Changes to a minibinder against an AraC effector-binding domain-containing protein

The target is an AraC effector-binding domain-containing protein from the Terrabacteria group.

Target sequence: MQKPEILLLDDIQLVGREYRTTLDNDQYFQDIPRFYNDFGANEHYLHIPNRAKPDLAYGVACHFADDESFSFLIGEEVSSVDPEPVEGLVPFVVPGGKYAMFKVGPLDEAQDVRRYIYGTWLPHSHYERREGPDFEVTDVCHNYFSSGVHVIIYIPLQ

Starting binder: MSEEVKKIIKEKIDKAIELMKKYVEENDIEAYYELKNIRKEVLKIYLEDEEEFEEFYEELFEESKGGKYQYAGLRPFIMMLALF

The predicted pose of the binder on its target:
Amino acid sequence: MQKPEILLLDDIQLVGREYRTTLDNDQYFQDIPRFYNDFGANEHYLHIPNRAKPDLAYGVACHFADDESFSFLIGEEVSSVDPEPVEGLVPFVVPGGKYAMFKVGPLDEAQDVRRYIYGTWLPHSHYERREGPDFEVTDVCHNYFSSGVHVIIYIPLQ
Amino acid sequence: MSEEVKKIIKEKIDKAIELMKKYVEENDIEAYYELKNIRKEVLKIYLEDEEEFEEFYEELFEESKGGKYQYAGLRPFIMMLALF
Repeated sequence: MQKPEILLLDDIQLVGREYRTTLDNDQYFQDIPRFYNDFGANEHYLHIPNRAKPDLAYGVACHFADDESFSFLIGEEVSSVDPEPVEGLVPFVVPGGKYAMFKVGPLDEAQDVRRYIYGTWLPHSHYERREGPDFEVTDVCHNYFSSGVHVIIYIPLQ
Repeated sequence: MSEEVKKIIKEKIDKAIELMKKYVEENDIEAYYELKNIRKEVLKIYLEDEEEFEEFYEELFEESKGGKYQYAGLRPFIMMLALF
């Protein structure tokens, strides 16, 4: 596994579709691909107003509950939040601050990278996880084989 | 890249689209594991000649906007590959 890049990010204003899943029995491993398929195949991204970076899809793990359920929001960065609501879409701000950035290449599996981050890298680092969402970014408009990256995982750090 | 290899890649993409529909619409967990196997098969072809594969895949991506890979096919498949 490569070392992450450590970045200081500004707030990222998103608008997206919020899906619900659970940590129980690793159900989210099966659910999240279904959410991305729904978002893409049904073209939910086309209804986002004021799209700032339309090539980039964001996936955000958020709204965790005590029963192990959580939301996975799929959306895009917007330049402003339109005051007129769009059915099925909600705003979400990824908080600015320090993040560890992990690039997942075409030979990697994202779930293995996530296990490495939380099981090995973070515990042996000098960093502590900051309260806030994990998120991932995918370039859905370019061939990720040529970029050498299929998804970028961001972990909040103190 | 030979026309035979291009045909094989297209067939694997078509199969992956069908399996994704079974997984999503029918909760077919076996389709999910078959999708993972197709990803591995495509990656083996990619590793044999990365530059030629990238050029051909870009052609498929552009074709998907107006052909049988339109809308329900290639974009979800690309996102699915990114998750595995």

All structures and outcomes here are computed, not measured, with each effect judged by comparing predicted interfaces.

Step 1. Met20→Ser + Tyr23→Trp + Arg75→Tyr + Leu83→His. On the binder's first helix, Met20 touches target Asn37, and Tyr23 target Gln30 and Arg34. On its fourth, Arg75 hydrogen-bonds to target Tyr45, and Leu83 meets target Pro33 and Tyr36. The modelled interaction gets much stronger, making this the baseline. The pose shifts: Tyr75 lies against target Phe39, Tyr45 and Val140 and bonds to Glu76, while His83 bonds to target Thr138. Rings that both pack and hydrogen-bond may suit these sites, though no change is isolated.

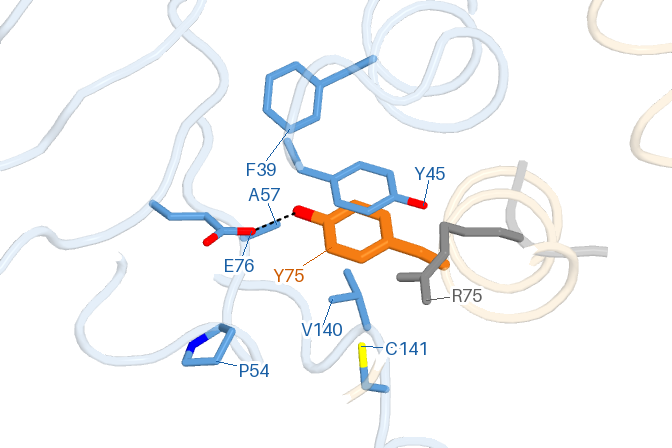
Arg75→Tyr near target Phe39, Tyr45, Glu76 and Val140, with the old side chain gray, the new one orange and target residues blue. Throughout, dashed lines are the polar contacts of just the one model drawn; only those that persist from model to model count as bonds in the text.

Step 2. Phe61→Val + Tyr69→Leu + Ala72→Pro. Phe61, on the third helix, contacts target Cys141 and His142, loop residue Tyr69 meets target Pro54, and Ala72 grazes target Glu43. The modelled interaction strengthens, and all three are kept. Val61 holds the same partners, Leu69 meets target Leu46, and Pro72 has no steady contact. Proline might stiffen the start of the fourth helix.

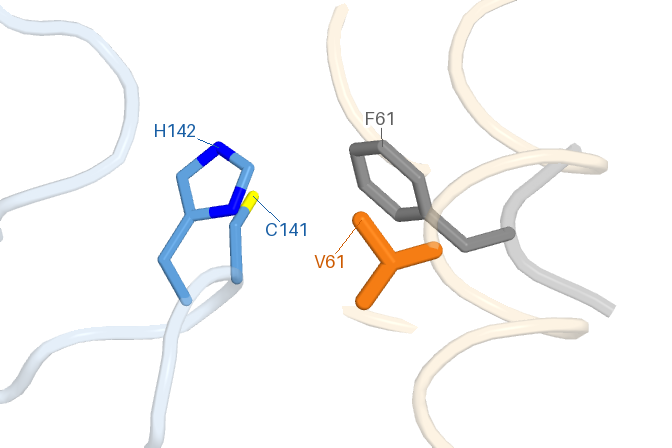
Phe61→Val beside target Cys141 and His142.

Step 3. Glu54→Ala + Tyr75→Phe + Ile78→Leu + His83→Ile. Glu54 rests on target Phe145 and Ser146, and Ile78 on target Val140, Tyr144 and Phe145. Tyr75 and His83 bond to target Glu76 and Thr138, respectively. A much weaker modelled interaction leaves the baseline in place. Phe75 and Ile83 cannot make those bonds, and Leu78 retains only target Tyr144, so several losses probably add up.

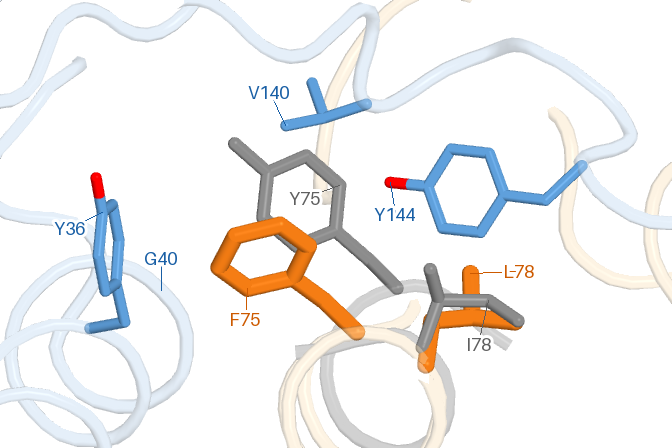
Tyr75→Phe and Ile78→Leu near target Gly40, Val140 and Tyr144, with the old binder laid onto the new pose.

Step 4. Gln70→Tyr + Leu81→Trp + His83→Trp. Gln70 bonds to target Asp55, Leu81 touches target Phe145, and His83 sits against target Tyr36 and Val151 while bonding to Thr138. The modelled interaction weakens sharply, and the set is dropped. Trp81 keeps its partner. Trp83 reaches further, to target Phe29, Ile32 and Arg114, and bonds to Glu136, but this apparently cannot offset the lost bonds to target Thr138 and Asp55.

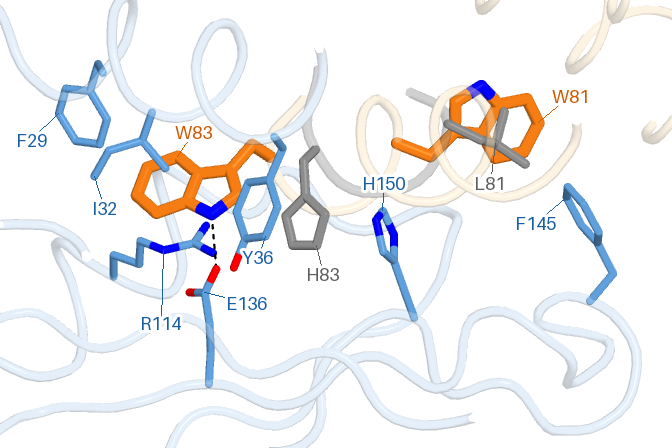
His83→Trp and Leu81→Trp among target Phe29, Tyr36, Glu136 and Phe145.

Step 5. Ile17→Tyr + Leu47→Lys + Gly73→Lys. Ile17 brushes target Ala41, Leu47 on the second helix contacts target Leu107, and Gly73 has no steady partner. This gives a stronger modelled interaction and a new baseline. The three positions' contacts hardly alter, though binder Lys21 and Glu25 now reach target Asn42. Replacing glycine may steady the fourth helix.

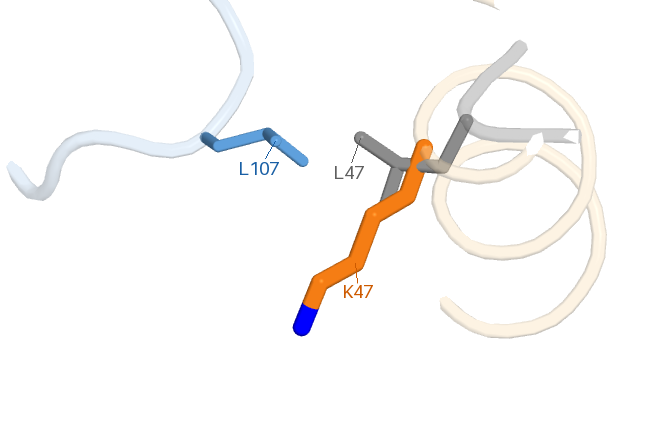
Leu47→Lys beside target Leu107.

Step 6. Tyr32→Phe + Glu34→Gln + Met80→Val. Only Met80 reaches the target, lightly, at Asn37. The modelled interaction gets weaker, so the baseline stands. Val80 still grazes that residue and the other two stay clear. The cost may be indirect, as binder Glu25 loses target Asn42 and His83 loses a backbone bond to target Asn37.

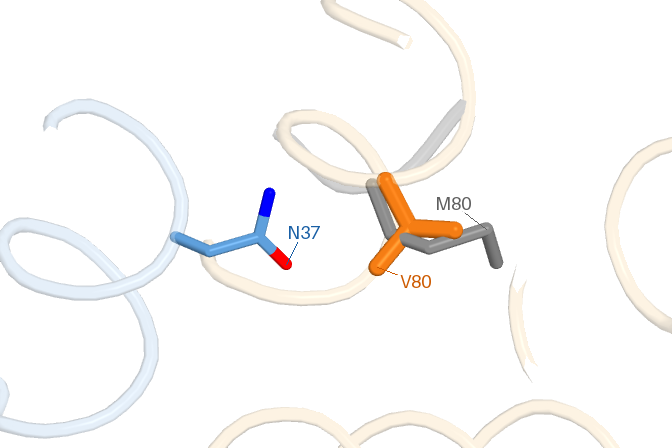
Met80→Val beside target Asn37.

Step 7. Glu34→Gln + Ser64→Met + Tyr71→Phe. Glu34 and Ser64 lack steady partners, and Tyr71 skims target Asp55 and Cys141. These changes weaken the modelled interaction and are discarded. Met64 only brushes target Cys141, and Phe71 target Tyr45. Gln34 and the indirect losses recur from step 6, which suggests a link without establishing one.

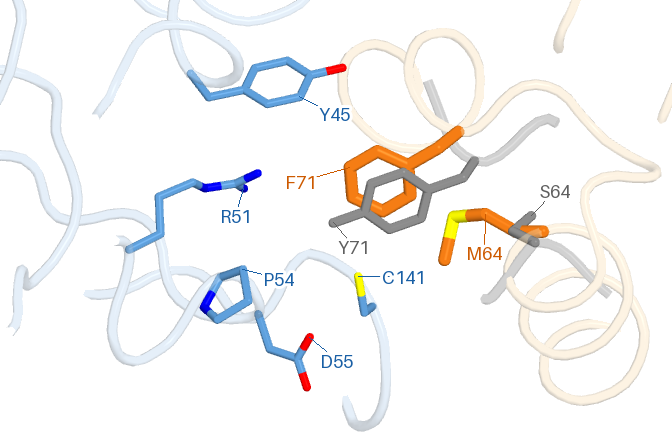
Tyr71→Phe and Ser64→Met near target Tyr45, Asp55 and Cys141.

Step 8. Val5→Thr + Trp23→Phe + Tyr71→Phe. Val5 has no steady contact, Trp23 lies on target Arg34 and Asn37, and Tyr71 lightly meets target Asp55 and Cys141. The modelled interaction comes out weaker, and none is kept. Phe23 retains both partners and Phe71 settles on target Cys141. Lost bonds from binder positions 23 and 24 to target Arg34, and from Tyr57 to target Val140, may contribute.

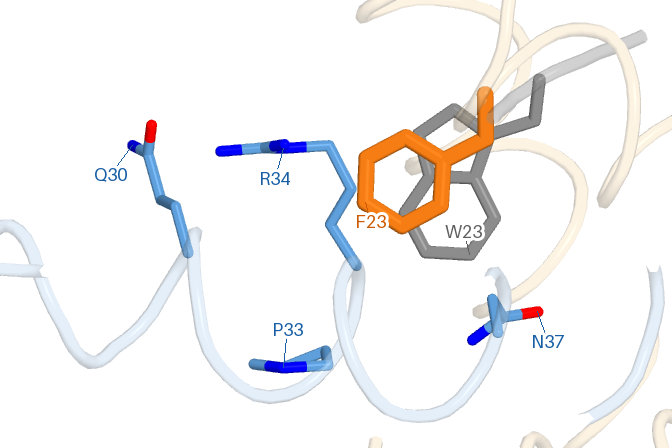
Trp23→Phe near target Pro33, Arg34 and Asn37.

Step 9. Trp23→Tyr + Leu69→Tyr + His83→Leu. Trp23 contacts target Arg34 and Asn37, Leu69 now has no steady partner, and His83 bonds to target Thr138 and Asn37. Restoring these starting residues makes the modelled interaction far weaker, and the baseline holds. Tyr23 bonds to the target backbone at Gln30 and Arg34, but Leu83 merely rests on target Tyr36. Losing histidine's bonds is the likeliest cause.

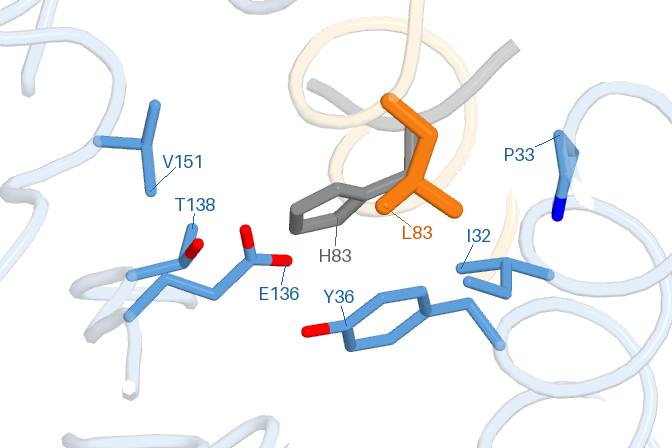
His83→Leu near target Tyr36, Glu136 and Thr138.

Step 10. Val24→Ile + Leu74→Ile + Tyr75→Phe. Val24 meets target Arg34, Asn37 and Asp38, Leu74 grazes target Val140, and Tyr75 both packs and bonds to target Glu76. The result is a weaker modelled interaction, and the changes are dropped. Both isoleucines keep the old partners. Phe75 preserves the ring packing but loses the bond, hinting that the hydroxyl helps.

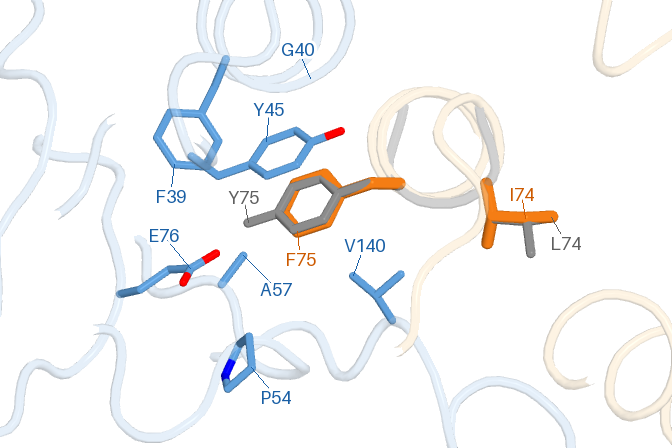
Tyr75→Phe and Leu74→Ile near target Phe39, Tyr45, Glu76 and Val140.

Step 11. Trp23→Phe + Tyr71→Phe + Pro76→Val. Trp23 lies on target Arg34 and Asn37, Tyr71 skims target Asp55 and Cys141, and Pro76 touches target Gly40. The modelled interaction gets stronger, and this becomes the baseline. Phe23 covers target Pro33 and Arg34, Val76 adds target Ala41, and Phe71 nestles among target Tyr45, Asp55, Val140 and Cys141. Step 8 had both phenylalanines, so the difference lies with Val76, with retaining Val5, or both. Removing a helical proline may let the fourth helix seat better.

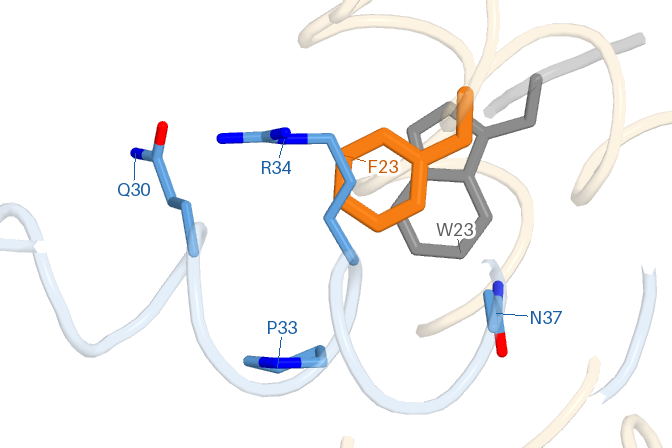
Trp23→Phe beside target Gln30, Pro33 and Arg34.

Step 12. Tyr32→Thr + Arg39→Lys + Ile78→Gln. In this baseline Tyr32 covers target Gln30 and Pro33, Arg39 forms a salt bridge with target Glu109, and Ile78 contacts target Val140. The modelled interaction weakens greatly, so the set is rejected. Thr32 loses contact, and Lys39 keeps the charge but not the bridge. Gln78 gains a backbone bond to target Asp139, yet a polar group may fit poorly against Val140.

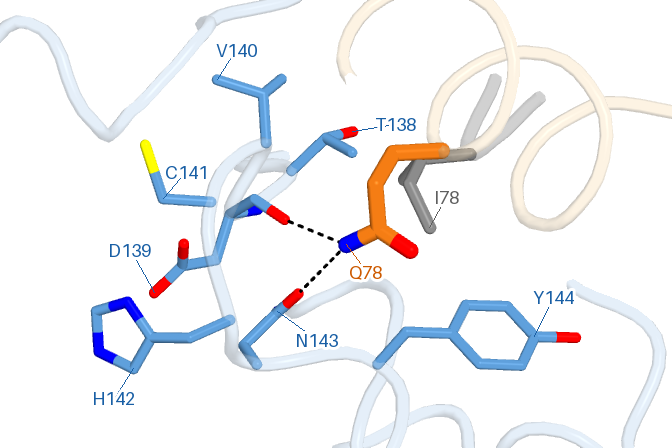
Ile78→Gln near target Asp139, Val140 and Tyr144.

Step 13. Phe71→Tyr + Ile78→Leu + Met79→Ile + His83→Pro. Phe71 and Ile78 share target Val140, Met79 touches target Tyr36 and Thr138, and His83 now bonds to both target Glu136 and Thr138. Here the modelled interaction is far weaker, and the baseline stays. The pose shifts, Tyr71 loses steady contact, and Pro83 only grazes the target. Proline cannot replace histidine's bonds and probably distorts the helix end.

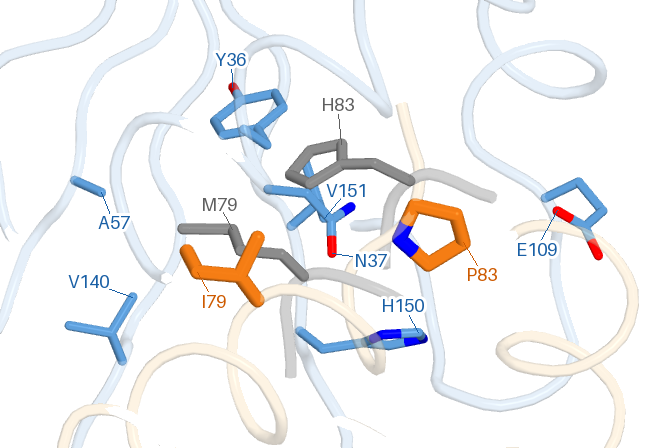
His83→Pro and Met79→Ile near target Tyr36, Val140, His150 and Val151.

Step 14. Leu35→Lys + Tyr46→His + Glu54→Gln. Leu35 brushes target Asn37, Tyr46 covers target Pro106 and Leu107, and Glu54 bonds to target His142. The modelled interaction loses strength, and nothing is carried forward. Lys35 gains a bond to target Asn37, but His46 loses target Leu107 and Gln54 makes no bond. The charged glutamate may be the better partner for histidine.

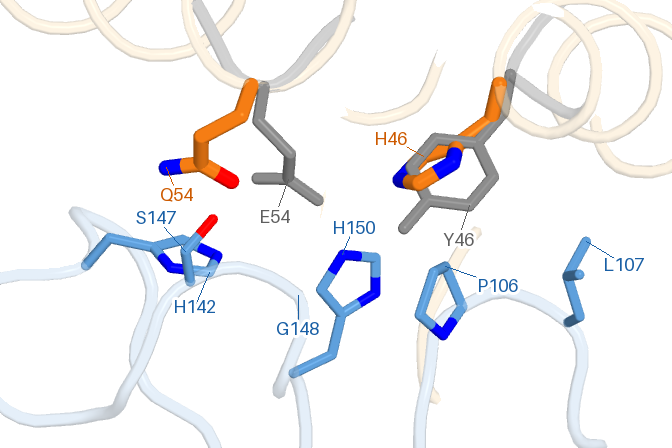
Glu54→Gln and Tyr46→His near target Pro106, Leu107 and His142.

Step 15. Tyr17→His + Leu43→Ala + His83→Arg. Tyr17 rests on target Ala41, Leu43 on target Pro106 and Leu107, and His83 links target Glu136 and Thr138. A large weakening of the modelled interaction follows, leaving the baseline as it is. His17 and Ala43 make only glancing contact. Arg83 forms a salt bridge with target Glu136 but misses Thr138, and binder Arg39 loses its own bridge. Thinner packing and lost bonds probably share the cost.

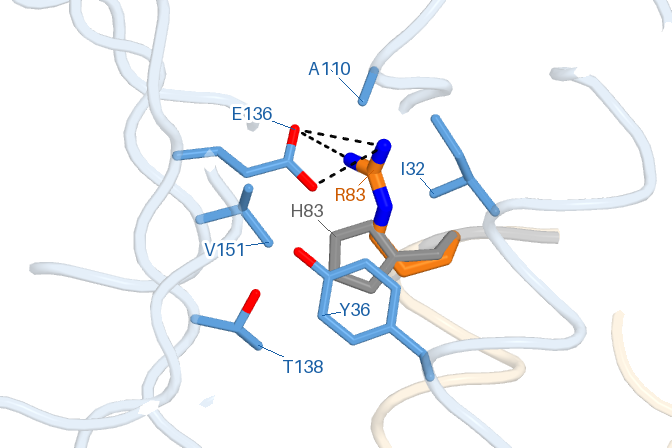
His83→Arg near target Tyr36, Glu136 and Thr138.

Step 16. Lys21→Arg + Tyr46→Lys + Tyr57→Thr. Lys21 grazes target Ala41, Tyr46 covers target Pro106 and Leu107, and Tyr57 contacts target His142 and bonds to the Val140 backbone. The modelled interaction is essentially unchanged, and the baseline is retained. Arg21 bonds to target Ala41 and Asn42, Lys46 keeps only target Pro106, and Thr57 loses contact. Gains and losses may cancel, or these contacts may matter little.

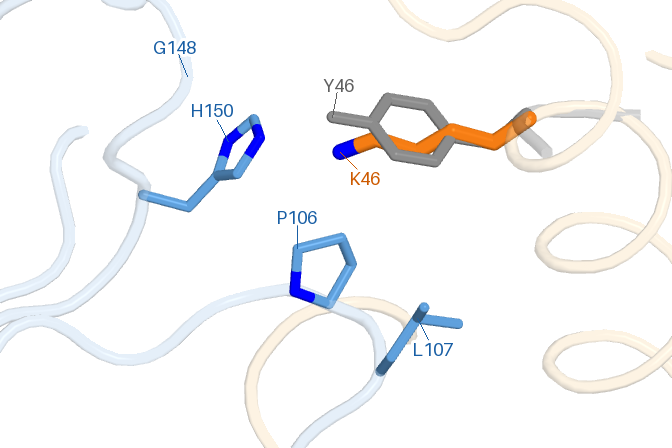
Tyr46→Lys beside target Pro106 and Leu107.

Step 17. Tyr32→Arg + Val61→Tyr + Ile78→Thr + Phe84→Trp. Tyr32 covers target Gln30 and Pro33, Val61 target Cys141, Ile78 target Val140, and Phe84 target Pro33 and Asn37. The modelled interaction gets much weaker, and the changes are dropped. Tyr61 bonds to target Asn143 and Thr78 to the target's Val140 backbone. Reduced packing at 32 and 84, and binder Arg39's lost salt bridge, probably outweigh those bonds.

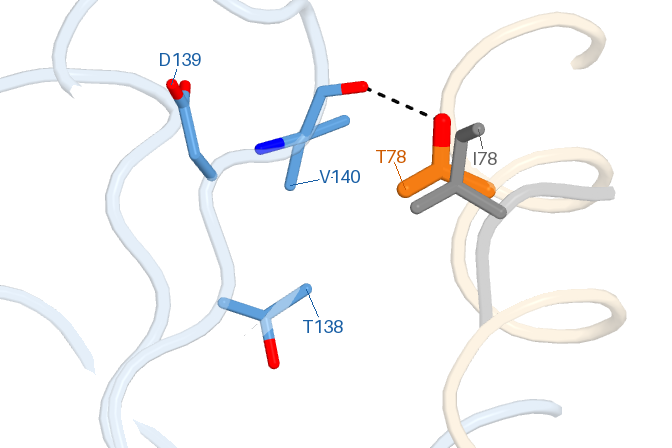
Ile78→Thr beside target Thr138, Asp139 and Val140.

The best design is the baseline from step 11, carrying the changes of steps 1, 2, 5 and 11. Its modelled interaction is much stronger than the starting binder's, and its interface is predicted with confidence.

Final binder: MSEEVKKIIKEKIDKAYELSKKFVEENDIEAYYELKNIRKEVLKIYKEDEEEFEEFYEELVEESKGGKLQFPKLYVFIMMLAHF

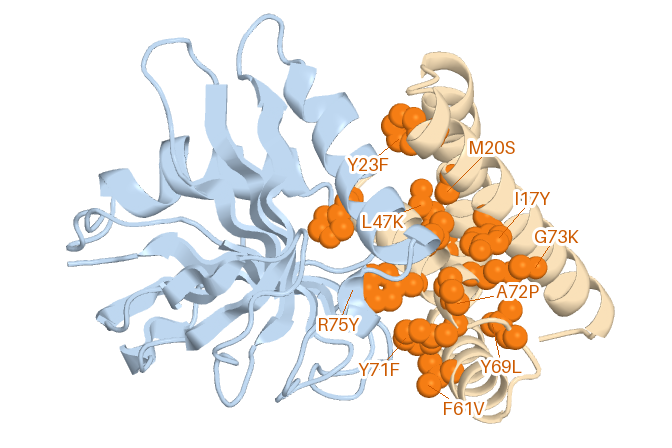
The final complex, with the target pale blue, the binder pale orange and side chains that differ from the start as orange spheres.

The predictions favor an interface centred on the binder's fourth helix, although changes always came in groups and single-residue preferences remain inferences. His83 supplies a compact polar ring that packs on target Tyr36 and bonds to Glu136 and Thr138. Ile78 offers a branched hydrophobic surface to target Val140. Every set replacing either is predicted to be much weaker. Target Tyr45 and its neighbours favor tyrosine at binder 75 and, alongside Val76, phenylalanine at 71.

Around this centre, the models favor aromatic rings at binder 23, 32 and 84 against target Pro33, Leu43 against target Pro106 and Leu107, Arg39 opposite target Glu109, and Glu54 opposite target His142. Binder positions 46 and 57 appear more tolerant. The predictions argue against polar residues at 78, against purely hydrophobic, bulkier or proline substitutes at 83, and against giving up established packing for an extra hydrogen bond.